Scientist: The target is 8-oxo-dGTP diphosphatase from Alphaproteobacteria, possibly a single domain of it: MIGVKITKVAACILKKKKKILIASRPHNKIFAGFYEFPGGKLKKNEFLLCGLEREILEELSIRINRNKVIFLKDYLIKRRGKEIHLNFFLCNEWAGEIKSMELQELKWVKLSDIFKYKMLTSNRKIIDSLCYLL

The starting design is a 72-residue minibinder: NPLAEFAKKLGITIEEARSVYAFSKKQLKKAKKKAKKGDKEGKKKAEFLEKGIELLLKGSEDAEFLLDYFFN

Co-folded model of the target and the binder:
Amino acid sequence: MIGVKITKVAACILKKKKKILIASRPHNKIFAGFYEFPGGKLKKNEFLLCGLEREILEELSIRINRNKVIFLKDYLIKRRGKEIHLNFFLCNEWAGEIKSMELQELKWVKLSDIFKYKMLTSNRKIIDSLCYLL
Amino acid sequence: NPLAEFAKKLGITIEEARSVYAFSKKQLKKAKKKAKKGDKEGKKKAEFLEKGIELLLKGSEDAEFLLDYFFN
């Protein structure tokens, strides 16, 4: 099958009261200083929630409860010869203390303040929808 | 402006495109230092990045491979 390479991404909107967590990209990565919702690429043949749990543990040192996360929405970004499938989840509870494990800068922000931060364009559609989804 | 043209073709902001350019140049500088010490992987990386930067400065969407290379 000659065709489109699909990269699956899972990201989590961690919510505490009226604030949500955004994380800067660290200095050793492309787009350093831009903010995004925590998450990452799924490994080959990895289930979506398994990948989400792994990424969140790696990045923030917390354990989310996959049975209580809520799927919000997915998006498809089309490029030449590839597609990126972004999957966003809501998480209202977790075990452990949130810590920056990969040199990210973490910010708890109200949705109304989110555009004061340089958000990656890939996160724009979910941000535009959050007033309806939360 | 070639970076603005690249940004438009990829559907990202010009600020994001400038970040790609700046990061690529930083990585190229590191790769060239290794290449001067005879590091063959450094030389390969420098050549790869030089091509990507050339495409960025032409506003070519083909420079997108830099994103694939760096984005994890």

Where do they meet?

Colleague: The binder's second and fourth helices lie against a target loop carrying Ile30 and Phe31, near target Phe34, Leu120 and Thr121. Binder acids pair with target Arg79, Arg80, Lys82 and Lys118. Every structure and outcome here is predicted, and none is measured.

Scientist: What does E16D do in the opening round?

Colleague: Predicted affinity is far lower. Binder Glu16, in helix 2, packs against target Phe31, Phe34, Leu120 and Thr121, and hydrogen-bonds to Thr121, including its backbone. With aspartate, the binder has no reliable placement. The charge is the same, so the shorter reach is probably responsible.

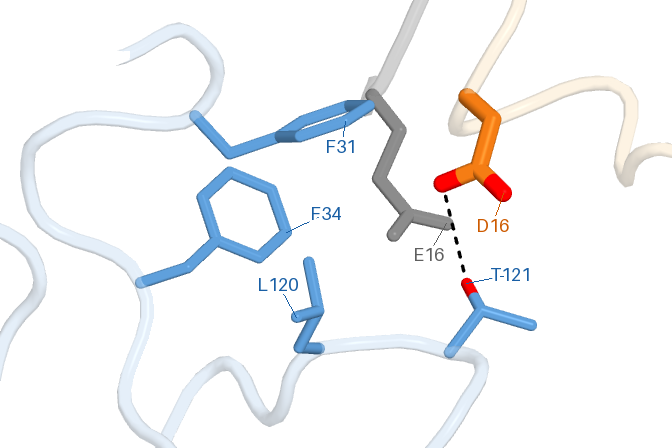
E16D near target Phe31, Phe34, Leu120 and Thr121, with the old side chain gray, the new one orange and target residues blue. These views use one predicted model apiece and draw its polar contacts as dashes; the text follows the consensus of the predictions, so the two can differ.

Scientist: And D62S/L66K/L67E/F71L, all in helix 4?

Colleague: The modelled interface deteriorates sharply, leaving the binding mode uncertain. Binder Asp62 loses the charge that pairs with target Arg80, Leu67 turns acidic beside target Phe31, and position 71 loses the ring lying against target Arg25, Ile30 and Phe31. Any of these could contribute.

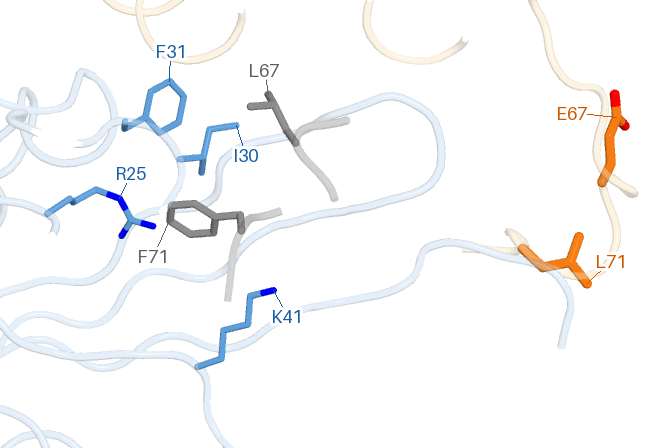
F71L and L67E, overlaid on the earlier pose, near target Arg25, Ile30 and Phe31.

Scientist: What about E16D/S19P/E61K?

Colleague: Predicted binding is greatly reduced, with no convincing arrangement. E16D already does that alone. Proline may also distort helix 2 beside target Phe31, and lysine reverses the charge facing target Arg80.

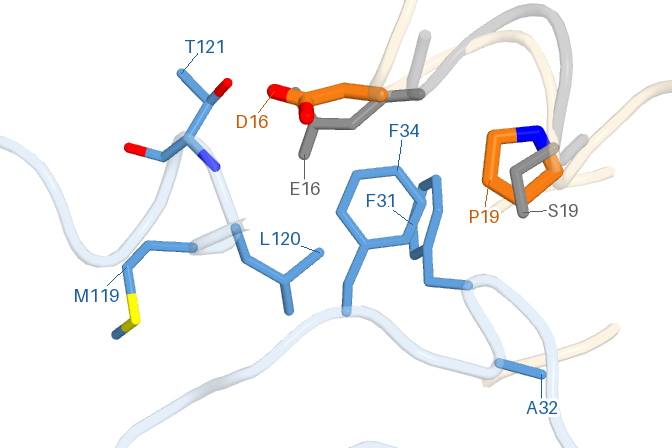
E16D and S19P, overlaid on the earlier pose, near target Phe31, Phe34 and Thr121.

Scientist: How does E16H fare?

Colleague: Predicted affinity is much lower, and the binder's position is unresolved. Histidine can form hydrogen bonds, but its ring presumably cannot reproduce glutamate's fit against target Thr121. The starting design remains the current lead.

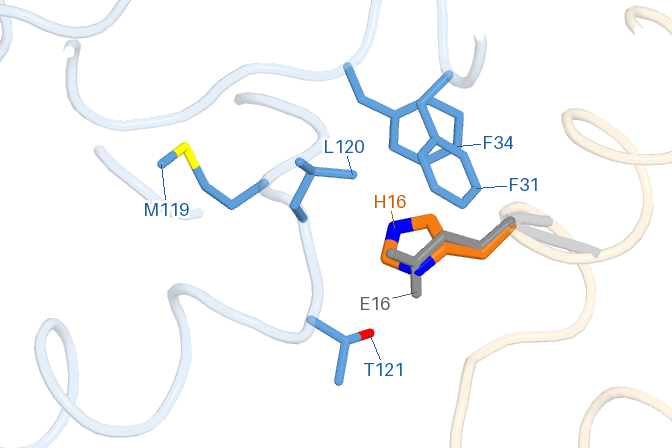
E16H, overlaid on the earlier pose, near target Phe31, Phe34 and Thr121.

Scientist: Next is L10I/S19I/F65I/F71W.

Colleague: The modelled interface improves, making this the current lead. Binder Ile10 keeps a backbone hydrogen bond to target Arg79 and adds packing there. Ile19 touches target Phe34 as well as Phe31, while Ile65 has no stable contact. Trp71 trades target Ile30 for Leu120 and gains a backbone hydrogen bond with target Arg25. A little packing is lost elsewhere. Fuller coverage of the hydrophobic patch plausibly helps, though no replacement is isolated.

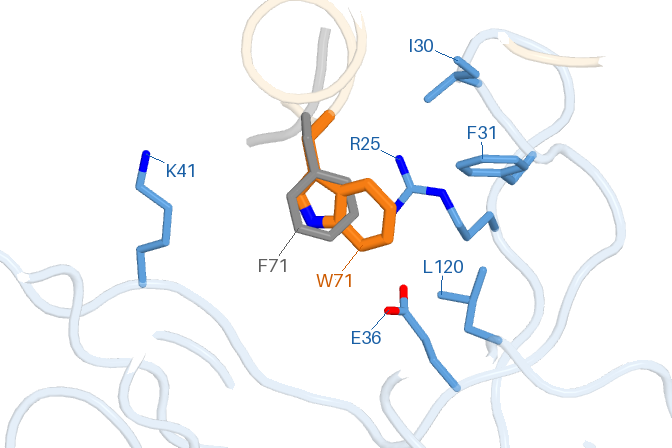
F71W near target Arg25, Ile30, Phe31 and Leu120.

Scientist: From there, what does K9A/V20L/K51E/W71Y give?

Colleague: Predicted binding is reduced. Binder positions 9 and 51 have no lasting target contact, and Leu20 adds packing on target Ile30. Tyr71 gains a hydrogen bond to target Glu36 but loses target Phe31. That loss may outweigh the gains.

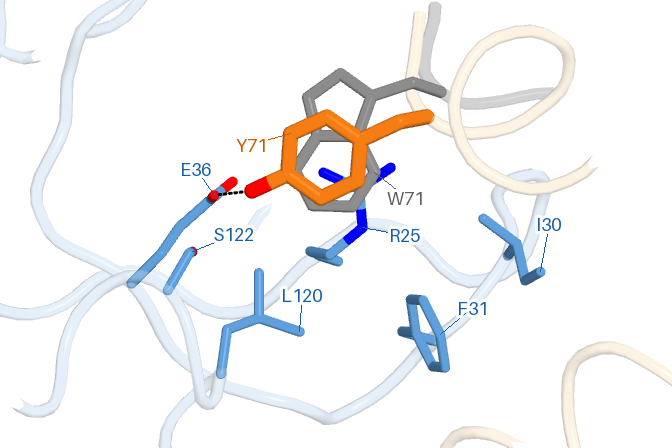
W71Y near target Arg25, Phe31, Glu36 and Leu120.

Scientist: And I19L/L67T/F70D?

Colleague: Predicted affinity is far lower, and no dependable complex emerges. Binder Ile19 and Leu67 rest on target Phe31, and Phe70 on target Ile30. Threonine and aspartate are probably poor partners for that greasy loop; leucine's effect cannot be separated.

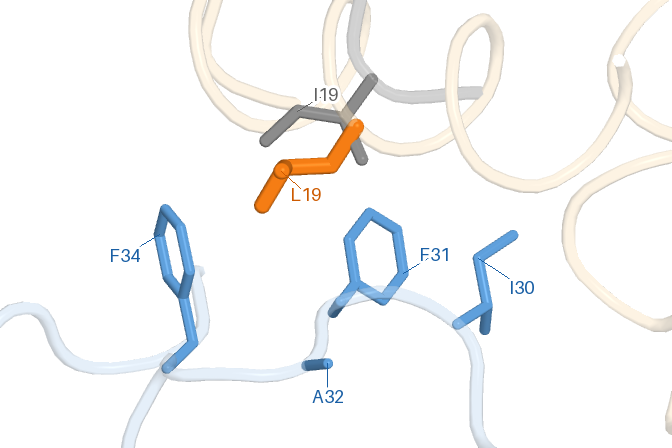
I19L near target Ile30, Phe31 and Phe34.

Scientist: What happens with I10Y/G11N/D68E/W71Q?

Colleague: The modelled interface deteriorates badly, with no trustworthy orientation. Glutamine removes the binder ring covering target Phe31 and Leu120, a plausible cause. But the acid paired with target Lys82 also lengthens, and binder positions 10 and 11 grow beside target Arg79.

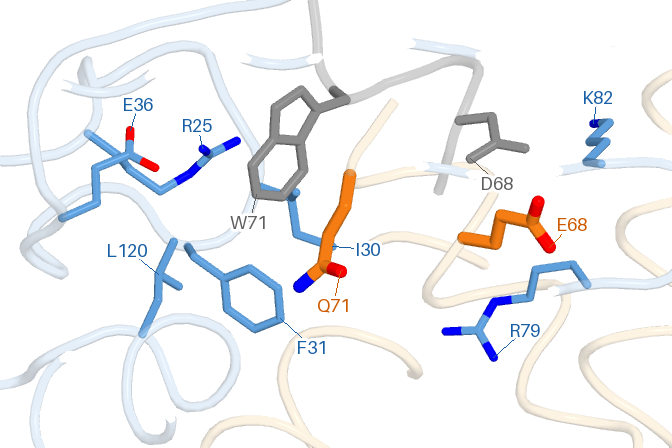
W71Q and D68E near target Arg25, Phe31, Lys82 and Leu120.

Scientist: How about E16L/V20Q/E64D/N72D?

Colleague: Predicted binding is strongly reduced, and the docking is uncertain. Leucine cannot make binder Glu16's side-chain hydrogen bonds to target Thr121. Asp64 may also fall short of target Arg79 and Lys82, while Gln20 brings polarity near the hydrophobic loop and Asp72 adds charge near target Lys29.

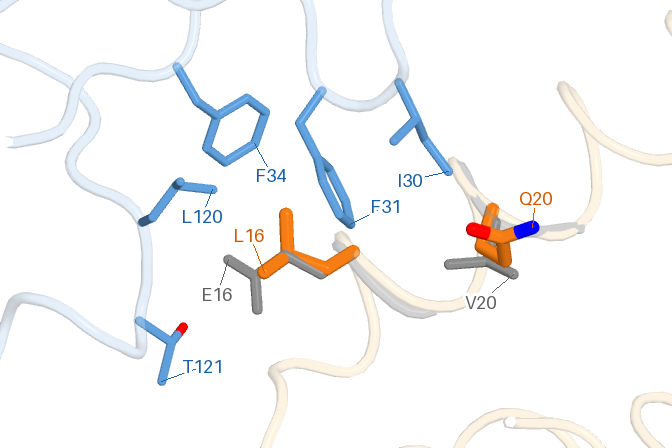
E16L and V20Q, overlaid on the earlier pose, near target Ile30, Phe31 and Thr121.

Scientist: What does T13S do alone?

Colleague: Predicted affinity is higher, so this becomes the current lead. In the loop before helix 2, binder Thr13 only grazes target Thr121, whereas Ser13 forms a backbone hydrogen bond with it. Binder Glu15 and Val20 gain packing on target Phe34 and Phe31, respectively. Dropping a methyl group may let this segment settle closer.

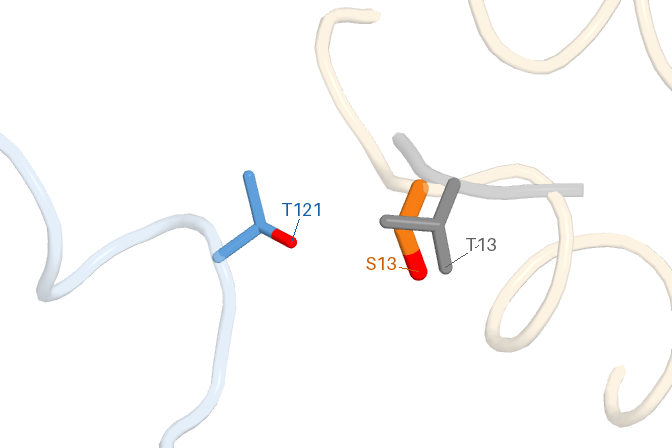
T13S near target Thr121.

Scientist: And adding I12L/F23Y/K58Q?

Colleague: Predicted binding is improved, and all three carry forward into the current lead. Binder Leu12 and Gln58 make no stable target contact, and Tyr23 keeps target Ile30 but loses Lys29. Binder Glu61 exchanges packing on target Arg80 for a hydrogen bond to its backbone. These contacts do not clearly explain the gain.

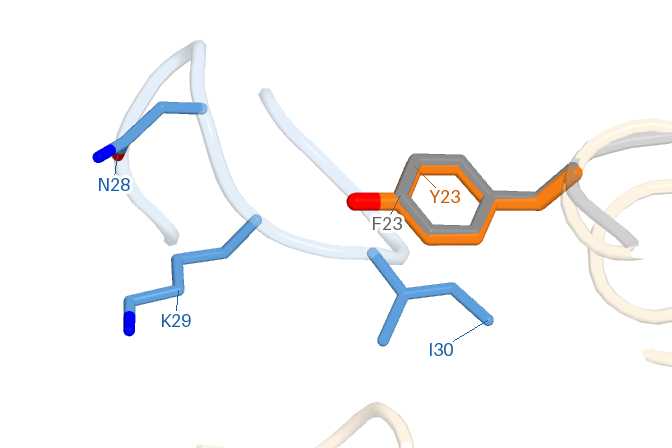
F23Y near target Asn28, Lys29 and Ile30.

Scientist: Where does I10Y/G11Q/Y23L/E61T land?

Colleague: Predicted affinity is much lower. Binder Tyr10 still packs against target Arg79 but loses the backbone hydrogen bond, and Thr61 loses the one to target Arg80. Leu23 retains target Ile30, and Gln11 only brushes the target. A weaker hold on the arginines is a likely explanation.

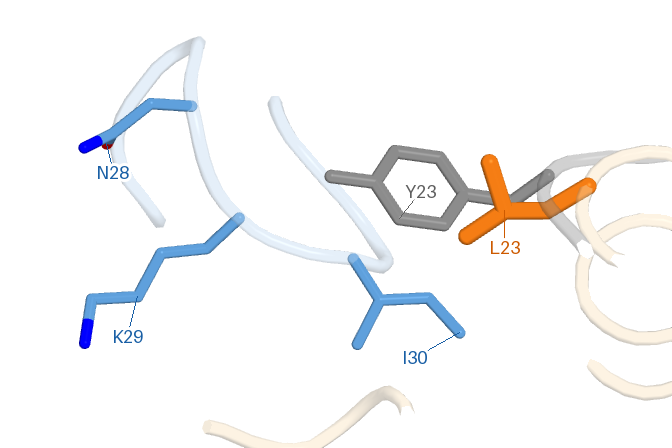
Y23L near target Asn28, Lys29 and Ile30.

Scientist: What about L55D?

Colleague: Predicted binding is essentially unchanged, and the current lead stays. Binder position 55, in helix 3, has no consistent target contact with either side chain, which probably explains the tolerance.

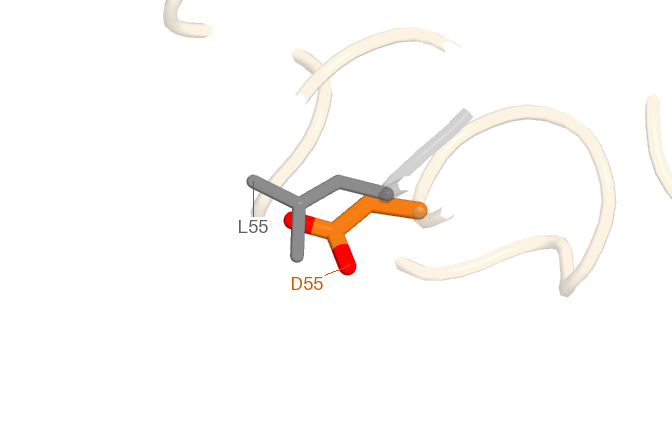
L55D, with no target residue close enough to draw.

Scientist: The next round is S13T/I19S/W71Y.

Colleague: The modelled interface deteriorates greatly. Binder Ser19 only skims target Phe31 and Phe34, where isoleucine packs. Tyr71 now touches target Ile30 and Phe31, but loses Leu120 and the hydrogen bond with Arg25. Binder Glu61 and Glu64 also lose polar links to target Arg80 and Lys82. Smaller side chains may loosen the whole fit, though S13T also undoes an earlier gain.

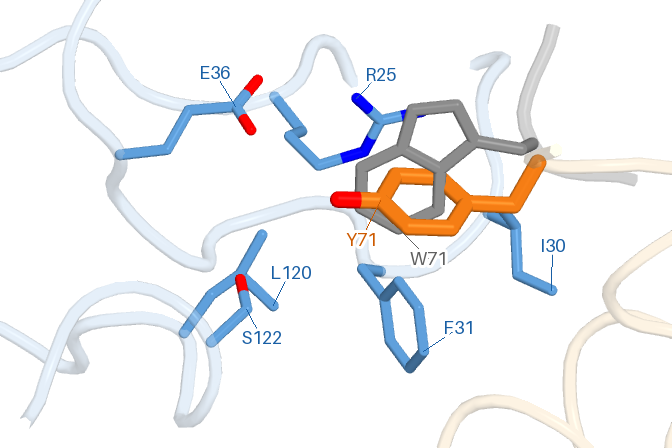
W71Y near target Arg25, Ile30, Phe31 and Leu120.

Scientist: And E15L/E16D/Y23I/L67A?

Colleague: Predicted binding is sharply reduced, without a credible placement. E16D could suffice, judging from its earlier result. Binder Leu15 also cannot form a salt bridge with target Lys118, Ala67 offers target Phe31 less surface, and Ile23 removes a ring beside target Ile30.

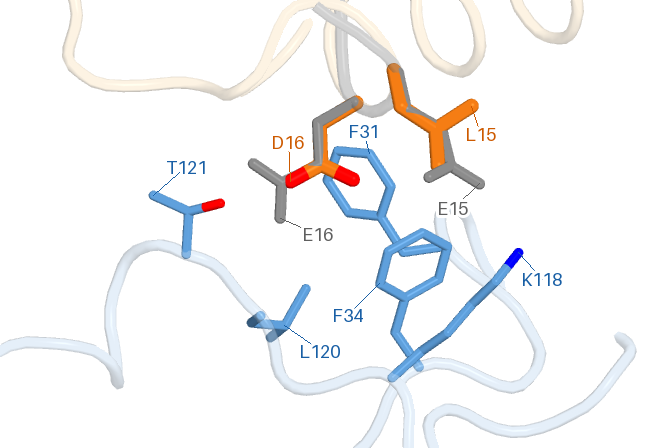
E16D and E15L, overlaid on the earlier pose, near target Phe34, Lys118 and Thr121.

Scientist: Does K8E matter?

Colleague: Predicted affinity is about the same, so it is not kept. Binder position 8, in helix 1, makes no sustained target contact with either charge.

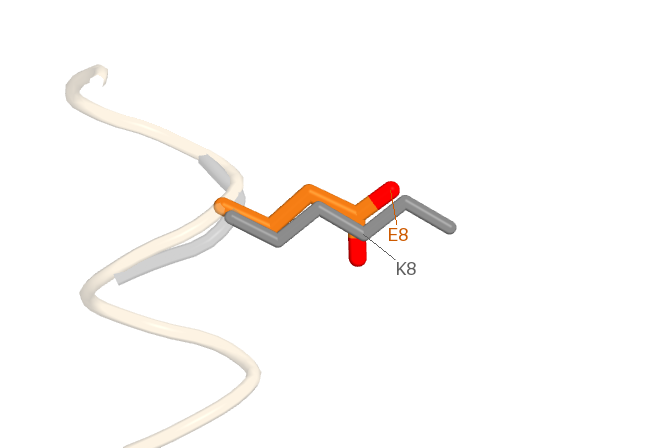
K8E, with no target residue near enough to show.

Scientist: What comes of S13L/E15Y/Y23N/E64D?

Colleague: Predicted affinity is far lower, and the complex is poorly defined. The binder gains bulk beside target Thr121, loses the charge facing Lys118 and the ring against Ile30, and shortens the acid bridging Arg79 and Lys82. Their separate effects are unknown.

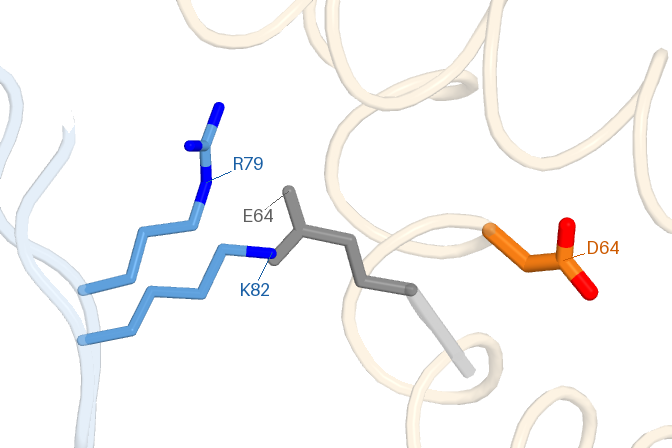
E64D, overlaid on the earlier pose, near target Arg79 and Lys82.

Scientist: And E15D/E16K/Y23F/F70Y?

Colleague: The modelled interface deteriorates severely, leaving no reliable binding mode. The rings beside target Ile30 change modestly, and binder Asp15 shortens the reach toward target Lys118. Lys16 is the strongest suspect, since its amine cannot accept hydrogen bonds from target Thr121.

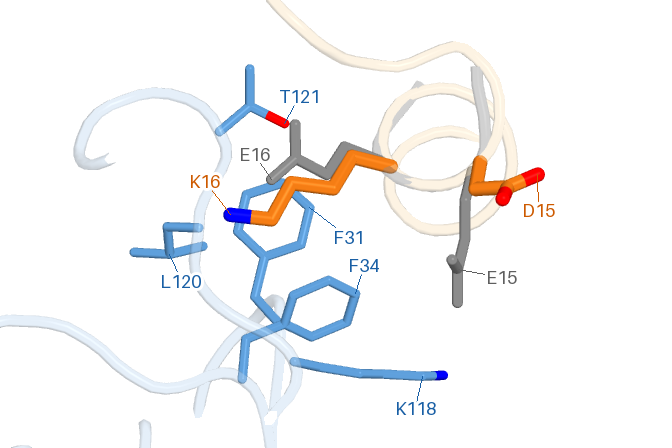
E16K and E15D, overlaid on the earlier pose, near target Phe31, Lys118 and Thr121.

Scientist: What does N72F do?

Colleague: Predicted binding is reduced. The binder's terminal Asn72 has only a glancing contact with target Lys29, while Phe72 makes a backbone hydrogen bond with it and packs against target Lys41. The added contacts do not account for the decline.

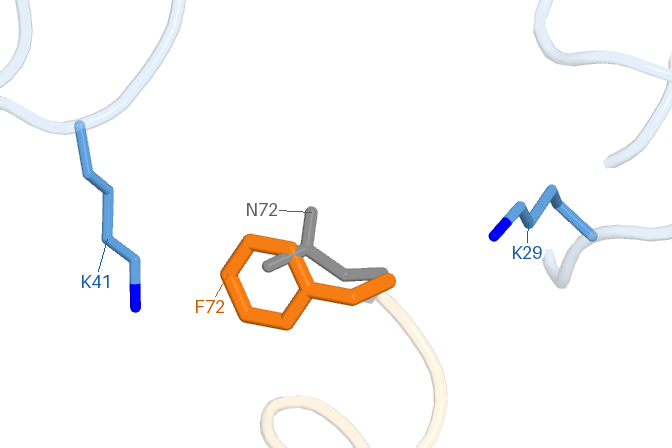
N72F near target Lys29 and Lys41.

Scientist: Which design is best overall?

Colleague: The one carrying L10I/I12L/T13S/S19I/F23Y/K58Q/F65I/F71W. Its interface is confidently modelled, and its predicted affinity is far higher than the starting design's: NPLAEFAKKIGLSIEEARIVYAYSKKQLKKAKKKAKKGDKEGKKKAEFLEKGIELLLQGSEDAEILLDYFWN

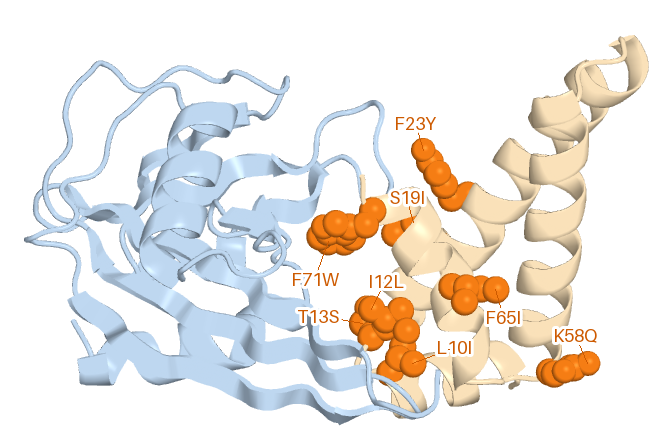
The final complex, with the target pale blue, the binder pale orange and side chains that differ from the start as orange spheres.

Scientist: So what does this target want from a binder?

Colleague: The predictions favor glutamate at binder position 16, hydrogen-bonded to target Thr121, and serine over threonine at nearby position 13. They also favor hydrophobic cover for target Ile30, Phe31, Phe34 and Leu120, supplied by binder Ile19, Val20, Tyr23, Leu67, Phe70 and Trp71. Around that patch, binder Glu15 meets target Lys118, while Glu61, Asp62, Glu64 and Asp68 engage target Arg79, Arg80 and Lys82, with binder Ile10 also holding Arg79. Support for these hydrophobic and surrounding positions comes from combined replacements, so it is less specific.

The predictions argue against replacing Glu16, even with aspartate, against shrinking the hydrophobic cover or making it polar, against stripping the surrounding acids, and against phenylalanine at position 72.